# Fitting a helical binder to a wheat FHA domain

How can a small helical protein grip a surface made largely of loops? On this FHA domain-containing protein from Triticum urartu, aromatic rings need nonpolar cover, while exposed backbone and an arginine call for polar partners. All structures and binding effects here are computed and await experimental testing.

Target: MSGMNAGMGSARGDQLDAGFAKLQGEDFQYIMQSYEIIVGRNSKKGNVDLDLSAVGGDRDVSRRHARIFYDFQHRSFALEVLGQHGCYVQRVLHRPGDDPVKLKSQDLIQIGQTQFYFLLPARPIFASFAGEETP

Starting binder, 71 residues: LEEIYEELKKKKPSEDVEKTYLMYKLQKEEVKLAKKEPDKLSKEERLQTILTYLIAKKNFLKEVEKFRKEQ

This is the structural model for those sequences.
Amino acid sequence: MSGMNAGMGSARGDQLDAGFAKLQGEDFQYIMQSYEIIVGRNSKKGNVDLDLSAVGGDRDVSRRHARIFYDFQHRSFALEVLGQHGCYVQRVLHRPGDDPVKLKSQDLIQIGQTQFYFLLPARPIFASFAGEETP
Amino acid sequence: LEEIYEELKKKKPSEDVEKTYLMYKLQKEEVKLAKKEPDKLSKEERLQTILTYLIAKKNFLKEVEKFRKEQ
Repeated sequence: MSGMNAGMGSARGDQLDAGFAKLQGEDFQYIMQSYEIIVGRNSKKGNVDLDLSAVGGDRDVSRRHARIFYDFQHRSFALEVLGQHGCYVQRVLHRPGDDPVKLKSQDLIQIGQTQFYFLLPARPIFASFAGEETP
Repeated sequence: LEEIYEELKKKKPSEDVEKTYLMYKLQKEEVKLAKKEPDKLSKEERLQTILTYLIAKKNFLKEVEKFRKEQ
């Protein structure tokens, strides 16, 4: 069967491909439809929003490994590291206890052996609005 | 929805109510900007902007309902 046709995280962006941001890996994509998600590994004690074990994750992924959320004060998405093995953002390692890492569109995130890009919707509106034709 | 939030604010609503409201407001502004510059976005991008706004609105109303049931 070619590629993932369904699934959490979720197949083809939940058929509508609509959300606040997208996490795009080699074999999965996950459309964020909430202001925050938890990335990690499902277990008998509970589930997370993006389960990396379901997409081929590995043992270096904590049950609650990272929190990806919208930071309203700084007006940007950010990643808080929760898992003991840390997260790479743009190939720089970040550890639990560090301040949240500001995320930009196309930032590469690595958790365990799983890599994915953080993508924001295309919004040329800011360019148009910033270049505002002095109305 | 702003009137709903203003009434709930007096009751110290949950963090989820607060954050979903803020996301709703942010996405509402994105729709307004898209309408001002219709030629800057493709048809699909405009649809995605509206759908995302509707998602944010639904999330807020869902959290309002949860908060009211817990009262």

Binder helix 2 initially lies across target F20, Y35, Y70 and F72, reaching R123, F126 and F129. Helix 3 meets target A18 to F20 and Q33. Residues below are the binder's unless marked as the target's.

## Round 1

What is the verdict on L26F with L41I: help, hindrance or neither?

A predicted hindrance. In helix 2, F26 adds target F72, F126 and F129 to leucine's contact with Y70, and loop residue I41 reaches target R123. These extra contacts do not explain the loss.

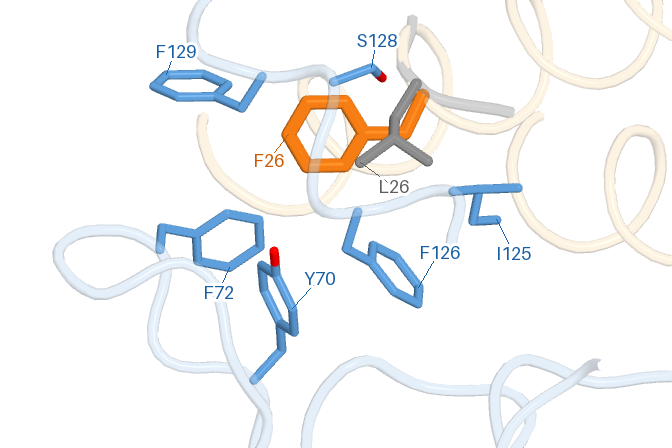
L26F near target Y70, F72, F126 and F129, with the old binder overlaid on the new pose (old side chain gray, new orange, target blue). Here and below, any dashes link polar atoms that lie close in one sampled model; some don't hold up in repeat predictions, and the text doesn't count them.

## Round 2

Is D16Q with Q27T enhancing, neutral or detrimental?

Neutral, as modelled. Q16 gives up aspartate's hydrogen bond to target Y35, while T27 keeps target F20 and adds F126. Losses and gains may cancel, and the starting design remains the current lead.

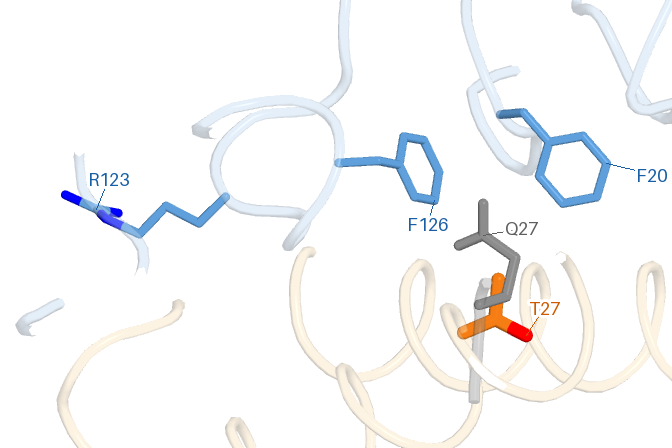
Q27T beside target F20, R123 and F126.

## Round 3

Do E15N and L26F make a better binder?

No, a far worse one is predicted. N15 loses a glancing contact with target Y35, and F26 touches target F72 as well as Y70. Two losses with phenylalanine cast suspicion on its bulk, without isolating it.

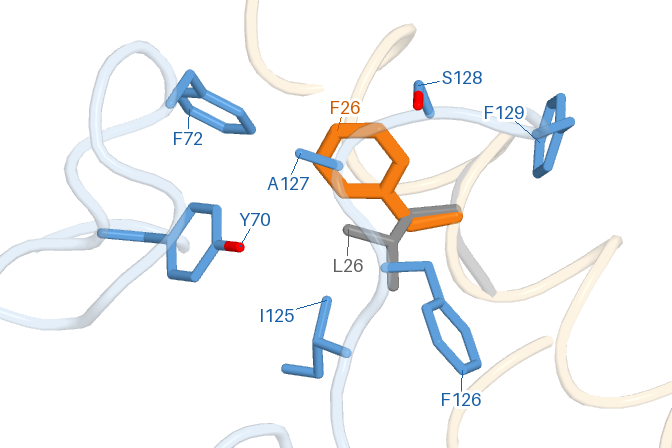
L26F near target Y70 and F72, with the old binder overlaid on the new pose.

## Round 4

Do K19Y and L22E help, hinder or do neither?

They hinder predicted binding. Y19 retains target Y35 and F72, and E22 retains target F72. A carboxylate may cover that ring less favorably than leucine.

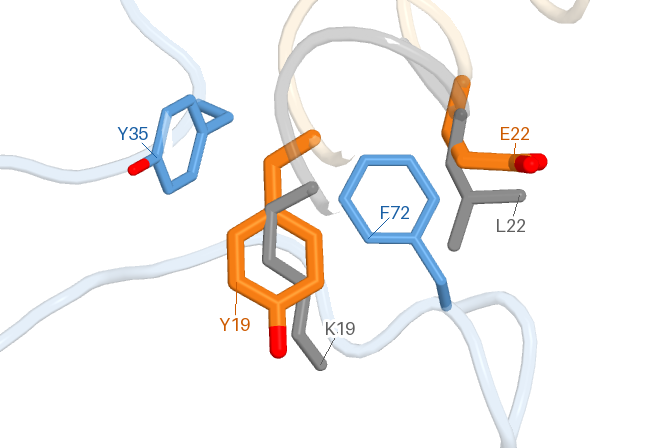
K19Y and L22E against target Y35 and F72.

## Round 5

How should E15Y with K19L be classified?

Strongly detrimental in the prediction. Y15 no longer grazes target Y35, while L19 meets the same two rings as lysine. So small a contact change leaves the drop unexplained.

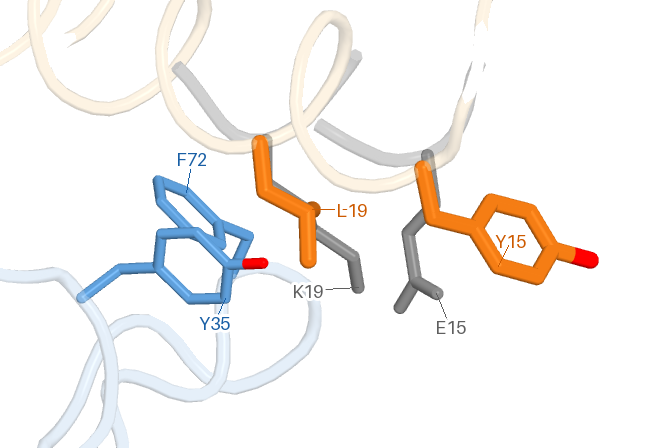
K19L and E15Y near target Y35 and F72.

## Round 6

Do K19R and E30L improve the binder?

No, it is predicted to be far worse, and cannot be placed reliably. Leucine cannot form E30's salt bridge to target R123, but arginine might also disturb the fit at target Y35 and F72.

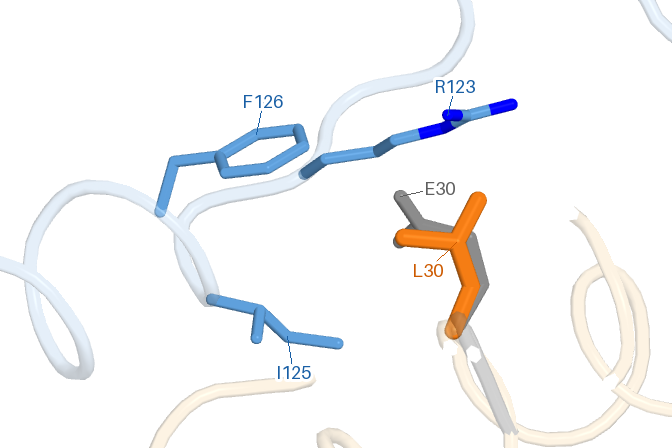
E30L near target R123 and F126, with the variant overlaid on the earlier pose.

## Round 7

Are K19E and L41R a help, a hindrance or neither?

A large predicted hindrance. They reverse a charge beside target Y35 and F72 and add one to the binder's loop. The resulting pose is too uncertain to reveal a cause.

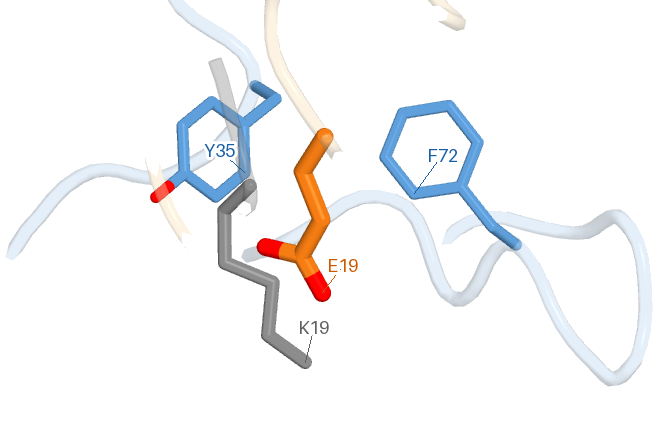
K19E beside target Y35 and F72.

## Round 8

What effect do A34P and Q48R have on affinity?

A severely detrimental computed effect, with no trustworthy pose. Proline may distort helix 2, and arginine may not reproduce Q48's hydrogen bond to the backbone of target A18.

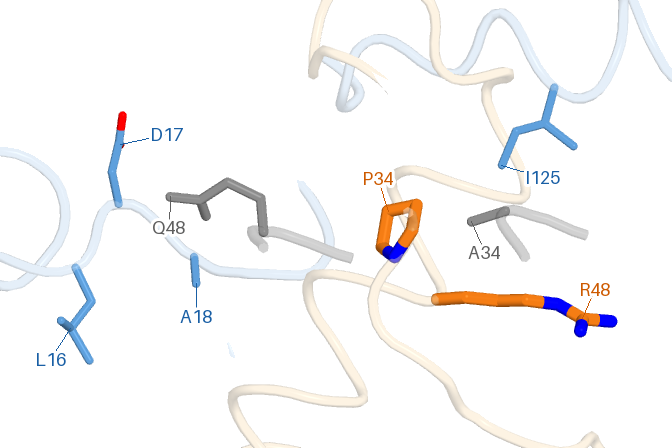
Q48R and A34P with target L16, D17, A18 and I125, the variant overlaid on the earlier pose.

## Round 9

Do K19N and T49I make a better binder?

Yes, by prediction, and both enter the current lead. N19 preserves the contacts with target Y35 and F72. In helix 3, I49 reaches target R123, which threonine did not, and T52 hydrogen-bonds to that arginine. These gains may outweigh D16's new proximity to the like-charged target E36.

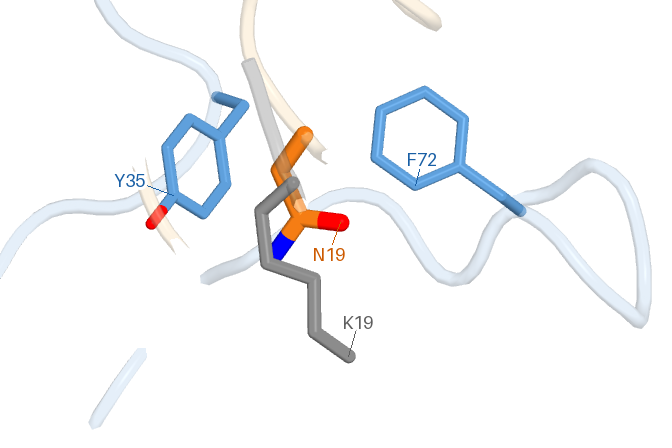
K19N against target Y35 and F72.

## Round 10

What is the verdict on D16K with L33I?

Neither help nor hindrance is predicted, so neither is kept. K16 removes the likely repulsion from target E36 but sacrifices the hydrogen bond to target Y35. I33 keeps target I125 and adds P124, which L41 loses.

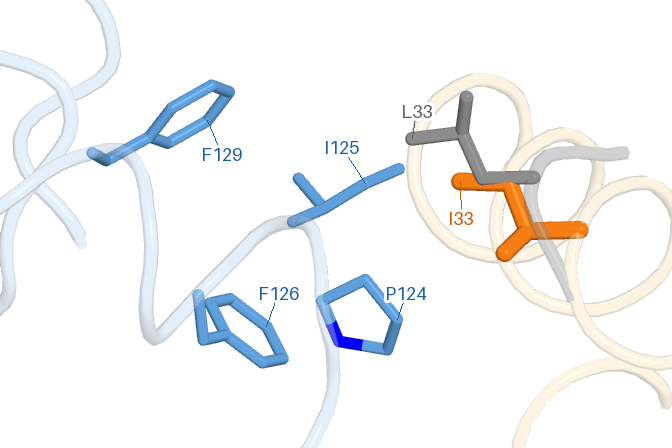
L33I beside target P124 and I125.

## Round 11

Is D16K with E30R enhancing, neutral or detrimental?

Enhancing, as modelled, and both join the current lead. K16 makes the same trade as before, and the pose shifts. R30 lies against target F126 and F129, where its flat, cationic tip could suit the rings. E45 takes over the salt bridge to target R123, while I49 loses that contact. Comparison with round 10 suggests that E30R matters, without isolating it.

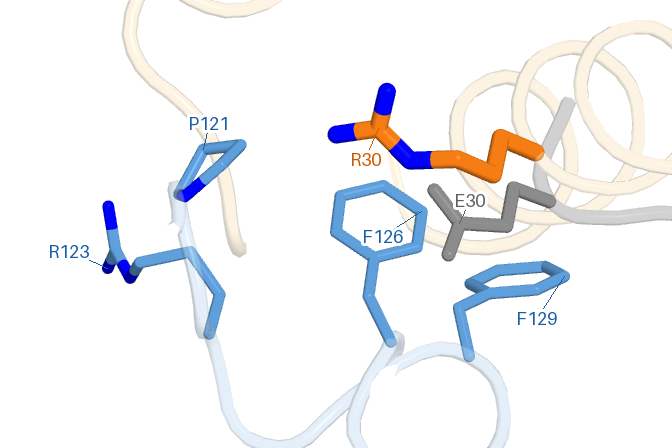
E30R among target R123, F126 and F129.

## Round 12

Do R30F and L33E improve the binder?

No, predicted binding is about the same, and the current lead stands. F30 keeps target F129 and trades F126 for I125 and S128. E33 leaves both target phenylalanines for I125. A positive charge at 30 thus seems dispensable.

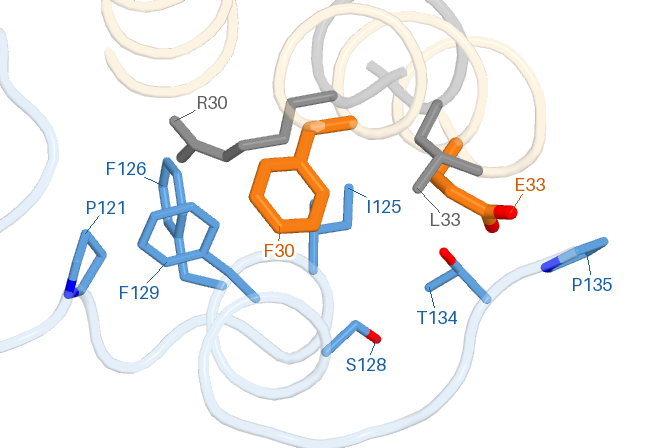
R30F and L33E near target I125, F126, S128 and F129.

## Round 13

Do L26F and K40D help, hinder or do neither?

They hinder predicted binding. F26 keeps target F129 but loses Y70, although D40 gains a backbone hydrogen bond with target R123. Once again, the ring may fit less well than leucine.

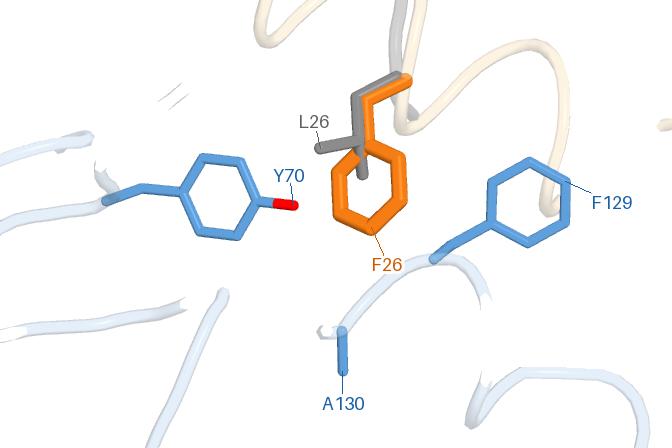
L26F near target Y70 and F129.

## Round 14

How should L26K with L47I be classified?

Strongly detrimental in the model. K26 keeps target Y70 and forms a salt bridge to target E132, but loses F129. Position 47 makes no lasting contact either way. Charge is probably a poor substitute for leucine among these rings.

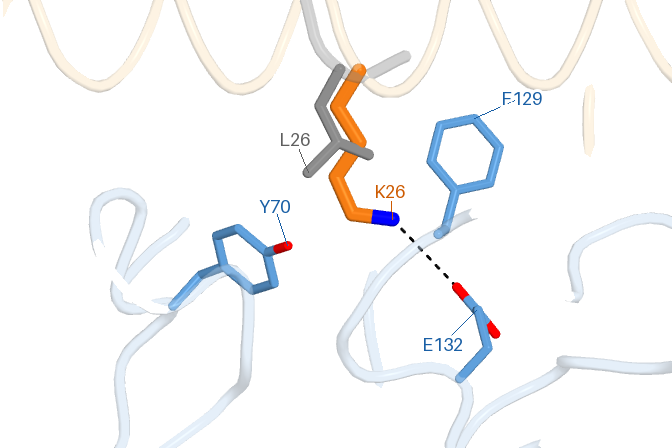
L26K with target Y70, F129 and E132.

## Round 15

Do R30M and A34P make a better binder?

No, a far worse one is expected. M30 keeps only target F126. E29 and L33 also lose target F129, and L41 loses target F126. Proline disrupting helix 2 would fit both this result and round 8.

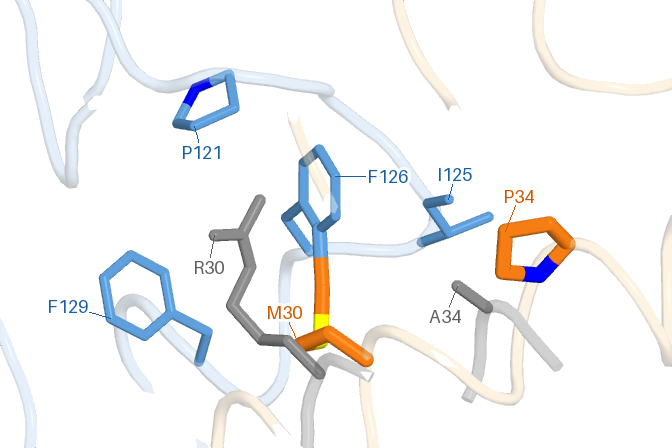
R30M and A34P near target I125, F126 and F129.

## Round 16

Are P38K and Q48S a help, a hindrance or neither?

A predicted help, and both pass into the current lead. S48 exchanges glutamine's contact with target A18 for a hydrogen bond to the backbone of target D17. K38 makes no stable contact, but removing proline may relax the end of helix 2, where L33 and E37 now meet target I125.

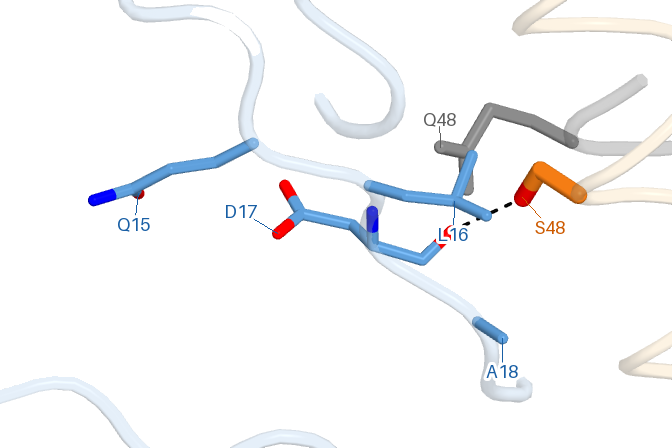
Q48S beside target L16, D17 and A18.

## Round 17

What effect do E29S and I55A have on affinity?

A strongly detrimental computed effect. S29 still touches target F129, but A55 loses isoleucine's contacts with target A18 and Q33. Alanine probably leaves a gap there.

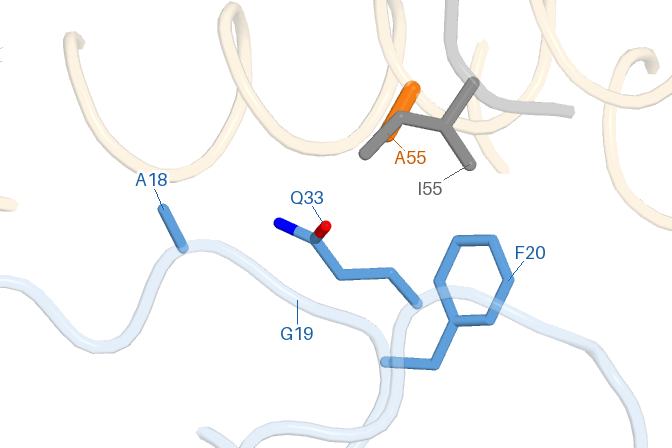
I55A near target A18 and Q33.

## What this target wants

The best design is that of round 16, carrying D16K, K19N, E30R, P38K, Q48S and T49I. It has a confidently modelled interface and is predicted to bind far better than the start.

Final binder: LEEIYEELKKKKPSEKVENTYLMYKLQKERVKLAKKEKDKLSKEERLSIILTYLIAKKNFLKEVEKFRKEQ

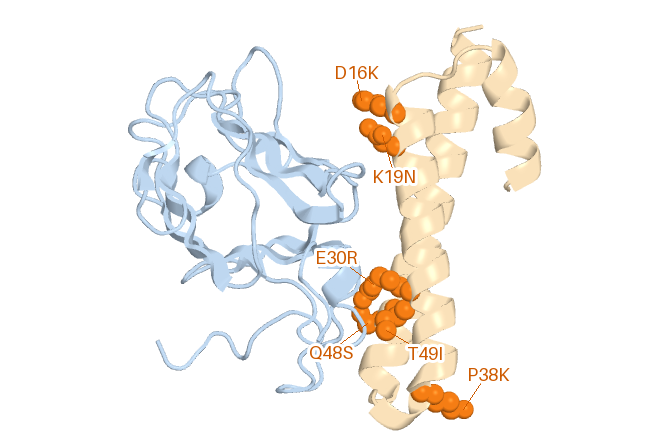
The final complex, target pale blue and binder pale orange, with changed side chains as orange spheres.

Because replacements came in pairs, individual preferences remain inferences. On helix 2, the predictions favor nonpolar L22, M23 and L26 against the target's aromatic patch, compact N19 beside target Y35 and F72, and arginine or phenylalanine at 30 against target F129. L33 and L41 cover target I125 and F126, while acidic E45 pairs with target R123.

On helix 3, they favor substantial nonpolar side chains at 49, against target F126, and 55, against target A18 and Q33. Polar S48, T52 and N59 supply hydrogen bonds to the target's backbone.

They argue against phenylalanine or lysine at 26, proline at 34, alanine at 55, and casual changes at 19, where only the asparagine variant advanced. More contacts alone do not ensure better predicted binding.